User: How can a small helical protein grip a surface where exposed aromatic and aliphatic side chains sit among charged ones? The target is the ATP-dependent Clp protease adaptor protein from Planctomycetota, and the binder is a 69-residue minibinder.

Target: MPSIGVSVTPELETDTETRLAPLFHVVLVDDQEHTYEYVVEMVSKVFRKSSEVSFRHAVEVDGTGRTILQTCALEVAELKRDQVKSYGGDWRLGSVTSMHAELERAE

Starting binder: AEFDYEEFEKVFKKLIKKISEESRKELRKLFEEFIKRLFKKLGDEITEETIDKLFELFKKRIKKKMENQ

A model of the two together, with the target as the first chain:
Amino acid sequence: MPSIGVSVTPELETDTETRLAPLFHVVLVDDQEHTYEYVVEMVSKVFRKSSEVSFRHAVEVDGTGRTILQTCALEVAELKRDQVKSYGGDWRLGSVTSMHAELERAE
Amino acid sequence: AEFDYEEFEKVFKKLIKKISEESRKELRKLFEEFIKRLFKKLGDEITEETIDKLFELFKKRIKKKMENQ
């Protein structure tokens, strides 16, 4: 079956070939240009997290400077990073820039 | 009717420095108004239990920020 790395097959859960593929963290980086409301909304919509989970991420990035929003294969991580970087500014603060996200290789 | 996040944070920090049951009640009420507004904008309801959990988390984080300044 399936797990032959069928990276090319549909949505399986290709578990064997991907066993050695590296995973990447999508890391949201704090700044002073975005409100809690912005962060919770963006995280909820981009990463499809509940409002509660998104708020916990907002608190974490505010308190520590960063929060890991998702850990996934490189191609998905790049898509998510780009979605964060294109989400838009925060009009509540007059910010015209999106927040920053980085990729970090997971162990 | 727009929520003033800067004023909210200033008031929250001021109240968190006070050591009294009255200030704790004011803090909880202030946080509840904030978090209910936030969840409502996202189309979500929030339970009292969740408000309490997030309140403690938020207080802890704000106190830590104040220590590092």

Expert: It has to cover greasy groups while leaving charges with water or a partner. Here target Tyr36, Val40, Phe55 and Val59 lie among Glu37, Glu52, Arg56 and Asp62. All structures and binding changes that follow are computed, and none is confirmed by measurement. Each variant is compared with the parent, the best design so far.

User: Which way does binding move with the binder replacements L38Y, K41A and L54F?

Expert: It is predicted to deteriorate. In the parent, Leu38 and Leu54 flank target Phe55, and Lys41 forms a salt bridge with target Glu37. The variant has no reliable pose, perhaps because the larger rings crowd the interface.

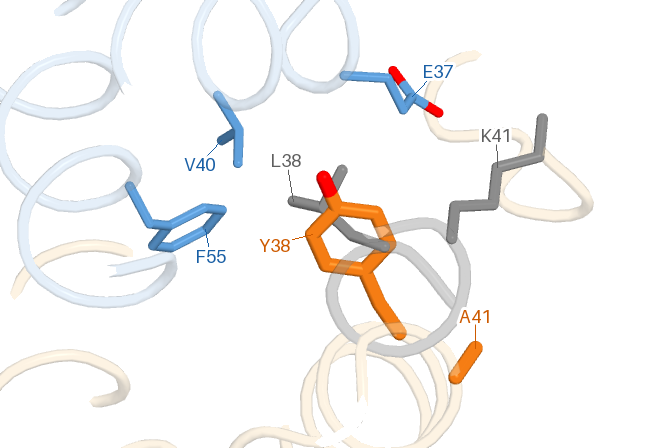
L38Y and K41A near target Glu37, Val40 and Phe55, with old side chains gray, new ones orange and the target blue. These views use one predicted model apiece and draw its polar contacts as dashes; the text goes by what most predictions agree on, which may be fewer bonds.

User: Are F34I, L38M, F39H and R61Q favourable or unfavourable?

Expert: Unfavourable, by prediction, and the placement becomes uncertain. The parent's Phe34 and Leu38 touch target Phe55, Phe39 lies against target Ser51 and Glu52, and Arg61 meets target Val59. Reshaping three helix 2 contacts together may spoil the fit.

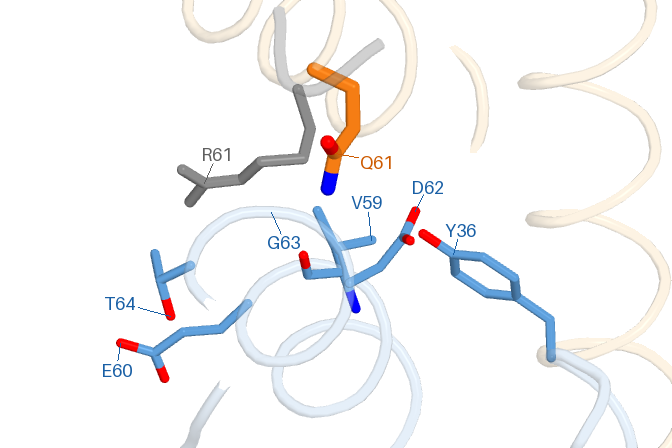
R61Q, overlaid on the parent's pose, near target Val59 and Gly63.

User: Do F3I, E6Y and R61Q make a stronger binder?

Expert: Yes, stronger in the model, and this becomes the parent. Gln61 keeps the arginine's packing on target Val59 and Gly63, so that contact apparently needs no charge. Binder Ile3 and Tyr6 make no lasting contact, while Phe34 moves from target Phe55 to Glu37. None of this clearly explains the gain.

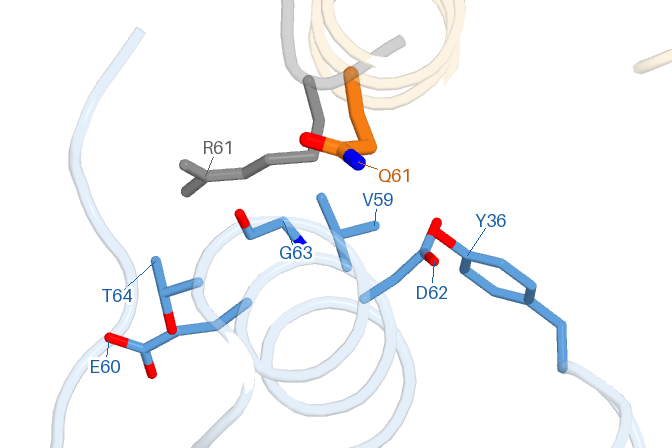
R61Q beside target Val59 and Gly63.

User: How does stickiness toward the target change with I35F, F39Y and L54E?

Expert: The binder is expected to be far less sticky, with no dependable pose. The parent's Ile35 and Leu54 cover target Phe55, and Phe39 meets target Ser51 and Glu52. Glu54 would bring negative charge beside target Glu52, and the bulkier Phe35 may not fit.

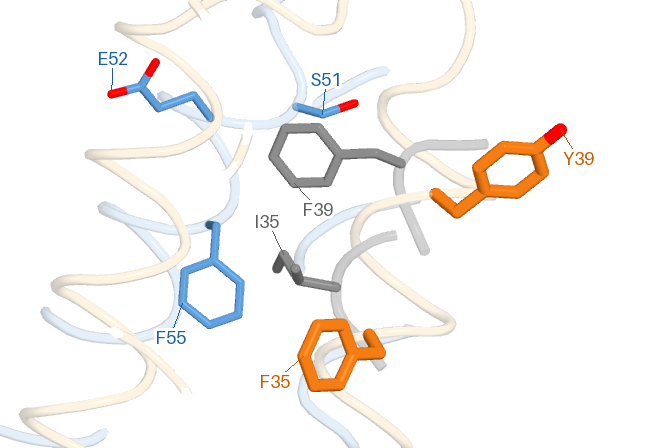
F39Y and I35F, overlaid on the parent's pose, near target Ser51, Glu52 and Phe55.

User: Is binding lost or gained with E2Q, F34N and K65E?

Expert: Predicted binding declines. Binder Lys65 pairs with target Asp62, whereas Glu65 puts like charges together. Asn34 also gives up the phenylalanine's packing on target Glu37. A salt bridge from binder Lys41 to that glutamate appears, but seemingly cannot compensate.

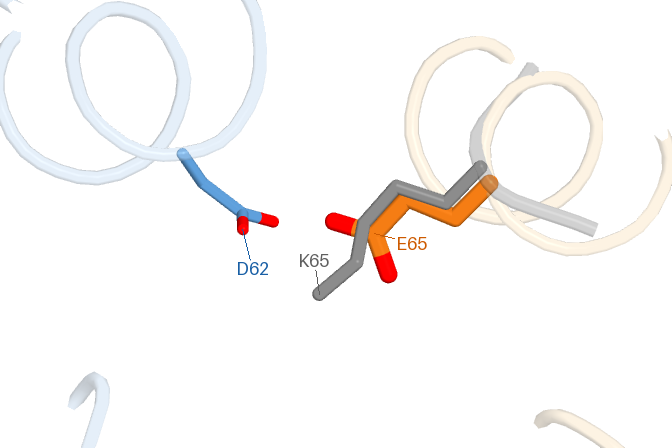
K65E beside target Asp62.

User: What direction does binding take with A1S, E2P, I35P and R37K?

Expert: Sharply downward in the prediction, without a trustworthy pose. Binder positions 1 and 2 only graze target Trp91, and Arg37 has no steady partner. I suspect Pro35, which replaces a contact with target Phe55 and removes a backbone hydrogen bond within helix 2.

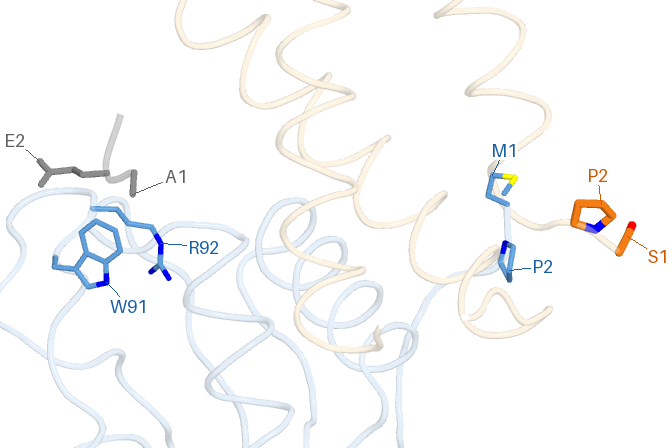
E2P and A1S, overlaid on the parent's pose, near target Trp91 and Arg92.

User: Do L27A, K41A and T50I help or hurt?

Expert: They are computed to be favourable, and all three carry forward. Ala41 removes a lysine that sits near target Arg92 in this parent, plausibly easing repulsion. Ile50 packs on target Glu52 as threonine does, and Ala27 has no steady contact. Binder Tyr5 gains target Trp91 and Arg92, and Phe8 gains target Glu37.

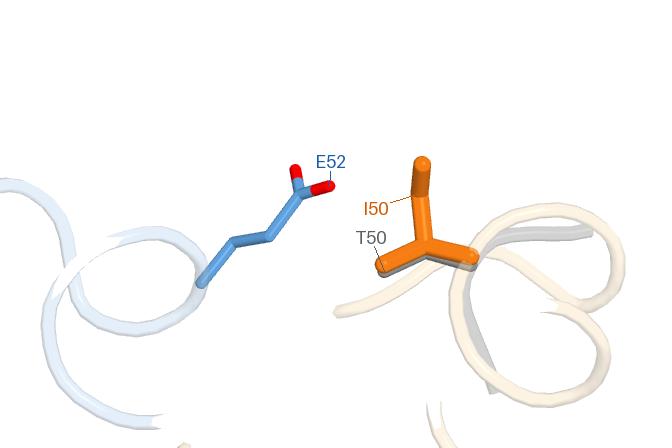
T50I beside target Glu52.

User: Is the variant with Y5K, F31I, L54Y and F58E stronger?

Expert: No, it is predicted to be much weaker and finds no convincing pose. Three binder rings disappear: Tyr5 from target Trp91 and Arg92, Phe31 from target Phe55, and Phe58 from target Tyr36 and Phe55. Burying Glu58 against those aromatics would probably be costly.

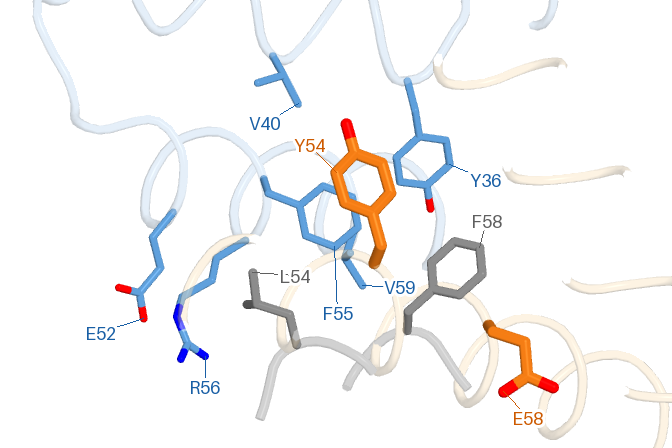
L54Y and F58E, overlaid on the parent's pose, near target Tyr36, Glu52 and Phe55.

User: Do F31Y, L38I and Q61H make it more or less sticky?

Expert: Less sticky, the model suggests. Ile38 adds target Tyr36 to the leucine's contacts, and His61 hydrogen-bonds to target Asp62. However, Tyr31 loses target Phe55, perhaps because its hydroxyl resists burial. The pose also shifts, bringing binder Glu2 near target Glu37 and binder Glu9 near target Asp62.

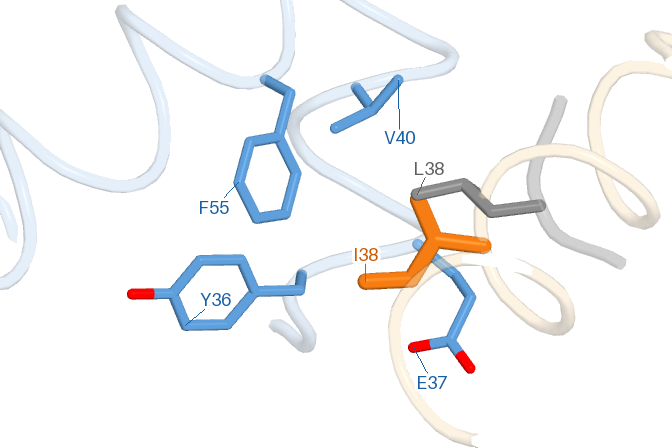
L38I among target Tyr36, Glu37, Val40 and Phe55.

User: Does binding fall or rise with L38R, L42N, L57P and K65L?

Expert: It falls steeply in the prediction, and no pose is credible. The parent's Leu38 and Leu42 cover target Val40, where polar replacements seem ill suited. Pro57 may distort helix 3 beside target Arg56 and Val59, and Leu65 cannot form the salt bridge to target Asp62.

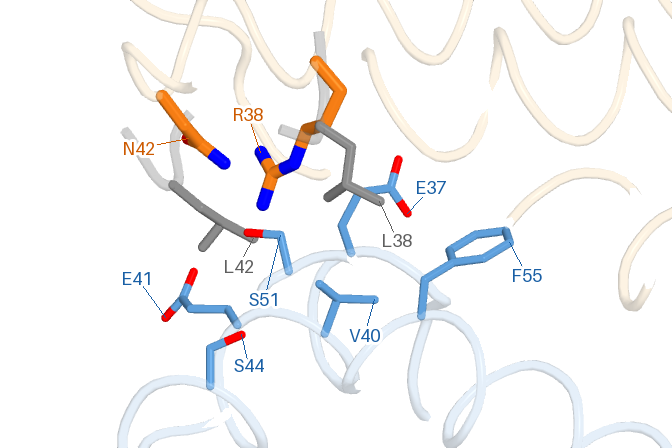
L38R and L42N, overlaid on the parent's pose, near target Glu37, Val40 and Glu41.

User: Which way does binding go with D44N, F58L and Q61H?

Expert: It is predicted to deteriorate greatly. Asn44 keeps the hydrogen bond to target Ser51, and His61 still packs on target Val59. The clearest loss is at binder position 58: phenylalanine rests on target Tyr36 and Phe55, while leucine merely brushes Tyr36 and Val59. The ring's reach probably matters.

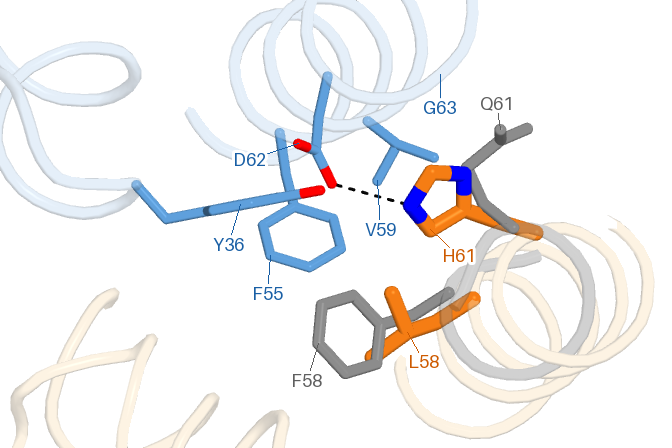
Q61H and F58L near target Tyr36, Phe55 and Val59.

User: Are Y5V, F31Y, L38A and K53R favourable or unfavourable?

Expert: Strongly unfavourable in the model, with the pose unresolved. Ala38 is probably too short to cover target Val40 and Phe55 as leucine does. Val5 removes the ring lying on target Trp91 and Arg92, and Tyr31 again alters a partner of target Phe55. The parent's Lys53 hardly reaches target Arg56.

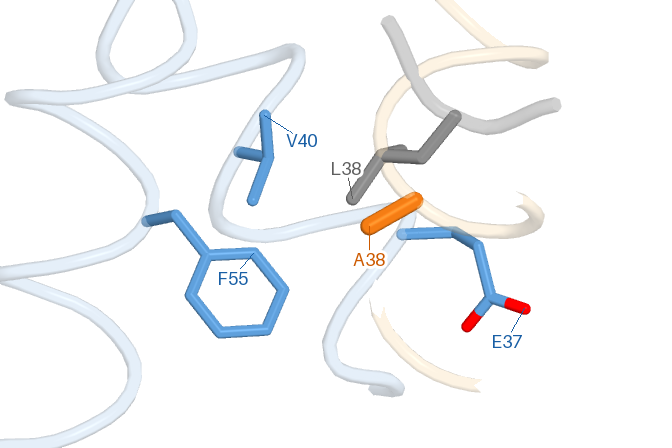
L38A near target Glu37, Val40 and Phe55.

User: Do Y5M, F8K and F12M give a stronger binder?

Expert: No, a weaker one is predicted. In the parent, Tyr5 meets target Trp91 and Arg92, Phe8 meets target Glu37, and Phe12 meets target Tyr36. None of the flexible replacements holds a contact, and binder Phe58 loses target Phe55. The helix 1 rings may collectively help seat the binder.

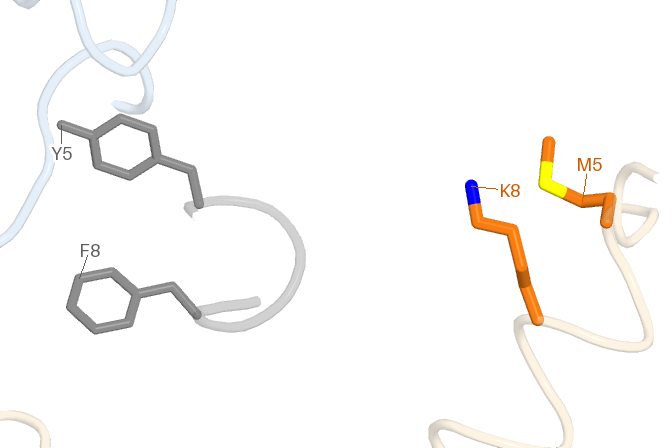
Y5M and F8K, with the parent overlaid on the variant's pose and no target residue close enough to draw.

User: What happens to stickiness with E2N, L38I, D44E and L54N?

Expert: The binder is predicted to become stickier, making this the parent. Where Leu54 only packs, Asn54 hydrogen-bonds to target Glu52 and Arg56 while still touching Phe55; a neutral amide can partner both charges. Ile38 adds target Tyr36, Asn2 reaches target Leu93, and Glu44 keeps the bond to target Ser51.

The pose shifts too, and binder Tyr5 leaves target Trp91 and Arg92 to pack on Tyr36 and hydrogen-bond to Asp62. L38I also appears in an earlier setback, so the credit belongs to the combination.

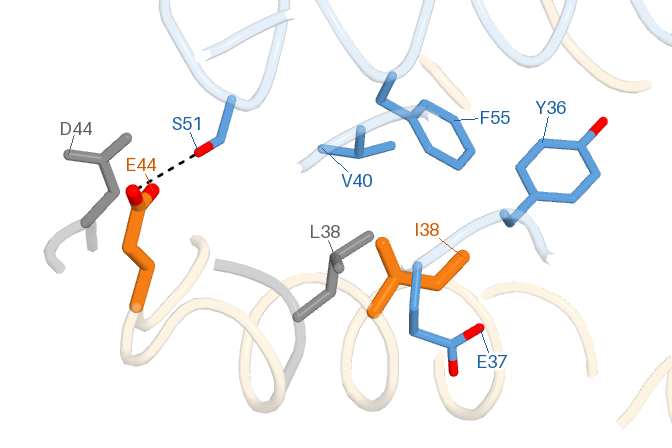
L38I and D44E near target Tyr36, Val40, Ser51 and Phe55.

User: Is binding lost or gained with A1D, R24K and M66I?

Expert: It is predicted to be roughly preserved, so the parent stays. Binder positions 24 and 66 have no steady contact before or after, and Asp1 only skims target Arg92 and Leu93.

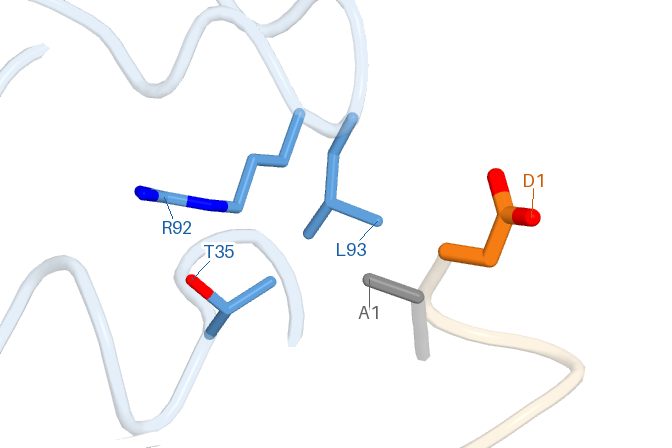
A1D near target Arg92 and Leu93.

User: In which direction do A1H, F31L and K65L move binding?

Expert: Far downward, by prediction, leaving no reliable pose. The parent's Ala1 has no steady contact, so the likelier causes are losing the Phe31 ring on target Phe55 and the Lys65 salt bridge to target Asp62.

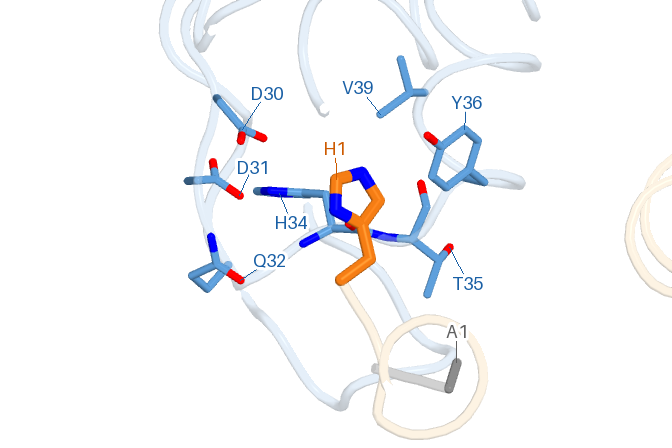
A1H, overlaid on the parent's pose, near target Gln32, Thr35 and Tyr36.

User: Do Y5Q, I38R, L42I and N54F help or hurt?

Expert: They are computed to be very unfavourable, with no settled pose. Phe54 cannot make the asparagine's hydrogen bonds, Gln5 removes the ring on target Tyr36, and Arg38 puts charge toward target Val40 and Phe55. Ile42 also reshapes a contact with target Val40 and Glu41.

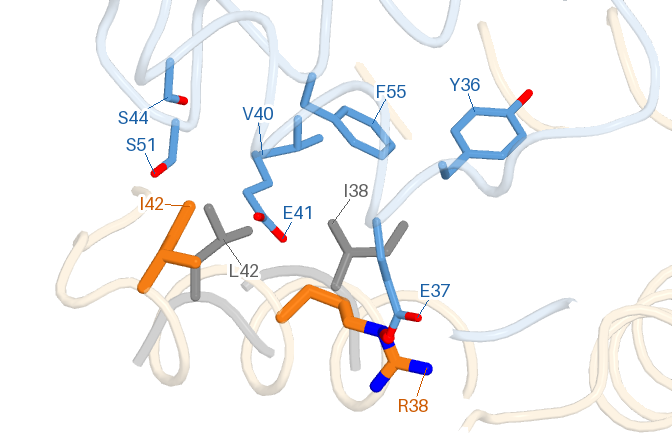
I38R and L42I, overlaid on the parent's pose, near target Val40, Glu41 and Phe55.

User: Which design comes out best, and what does this target want?

Expert: The one combining E2N, F3I, E6Y, L27A, L38I, K41A, D44E, T50I, L54N and R61Q. It is predicted to bind far better than the start, with a confidently modelled interface.

Final binder: ANIDYYEFEKVFKKLIKKISEESRKEARKLFEEFIKRIFKALGEEITEEIIDKNFELFKKQIKKKMENQ

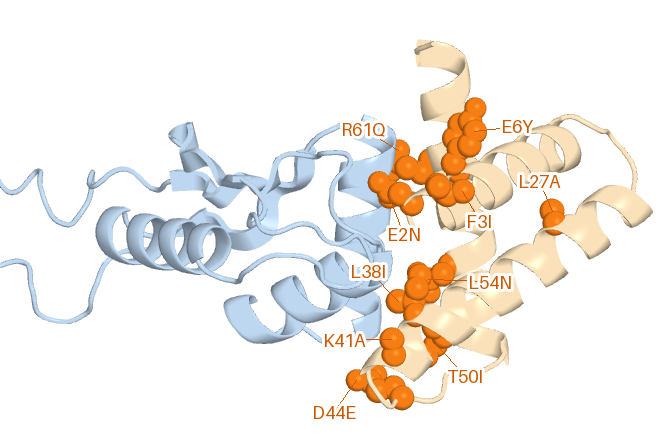
The final complex, with the target pale blue, the binder pale orange and side chains that differ from the start as orange spheres.

Since replacements come in groups, individual preferences are inferences. The predictions favor a hydrophobic centre over target Tyr36, Val40, Phe55 and Val59: binder phenylalanines at 31, 34 and 58, isoleucine at 35, isoleucine or leucine at 38, and leucines at 42 and 57.

Around it, they favor binder Tyr5 on target Tyr36 and Asp62, Lys65 paired with target Asp62, Asn54 between target Glu52 and Arg56, Phe39 on target Ser51 and Glu52, and a hydrogen bond from position 44 to target Ser51. They disfavor charges in the hydrophobic centre, prolines within the contact helices, aromatics at binder position 54, an acid at 65, and replacing the rings at 5, 31 or 58.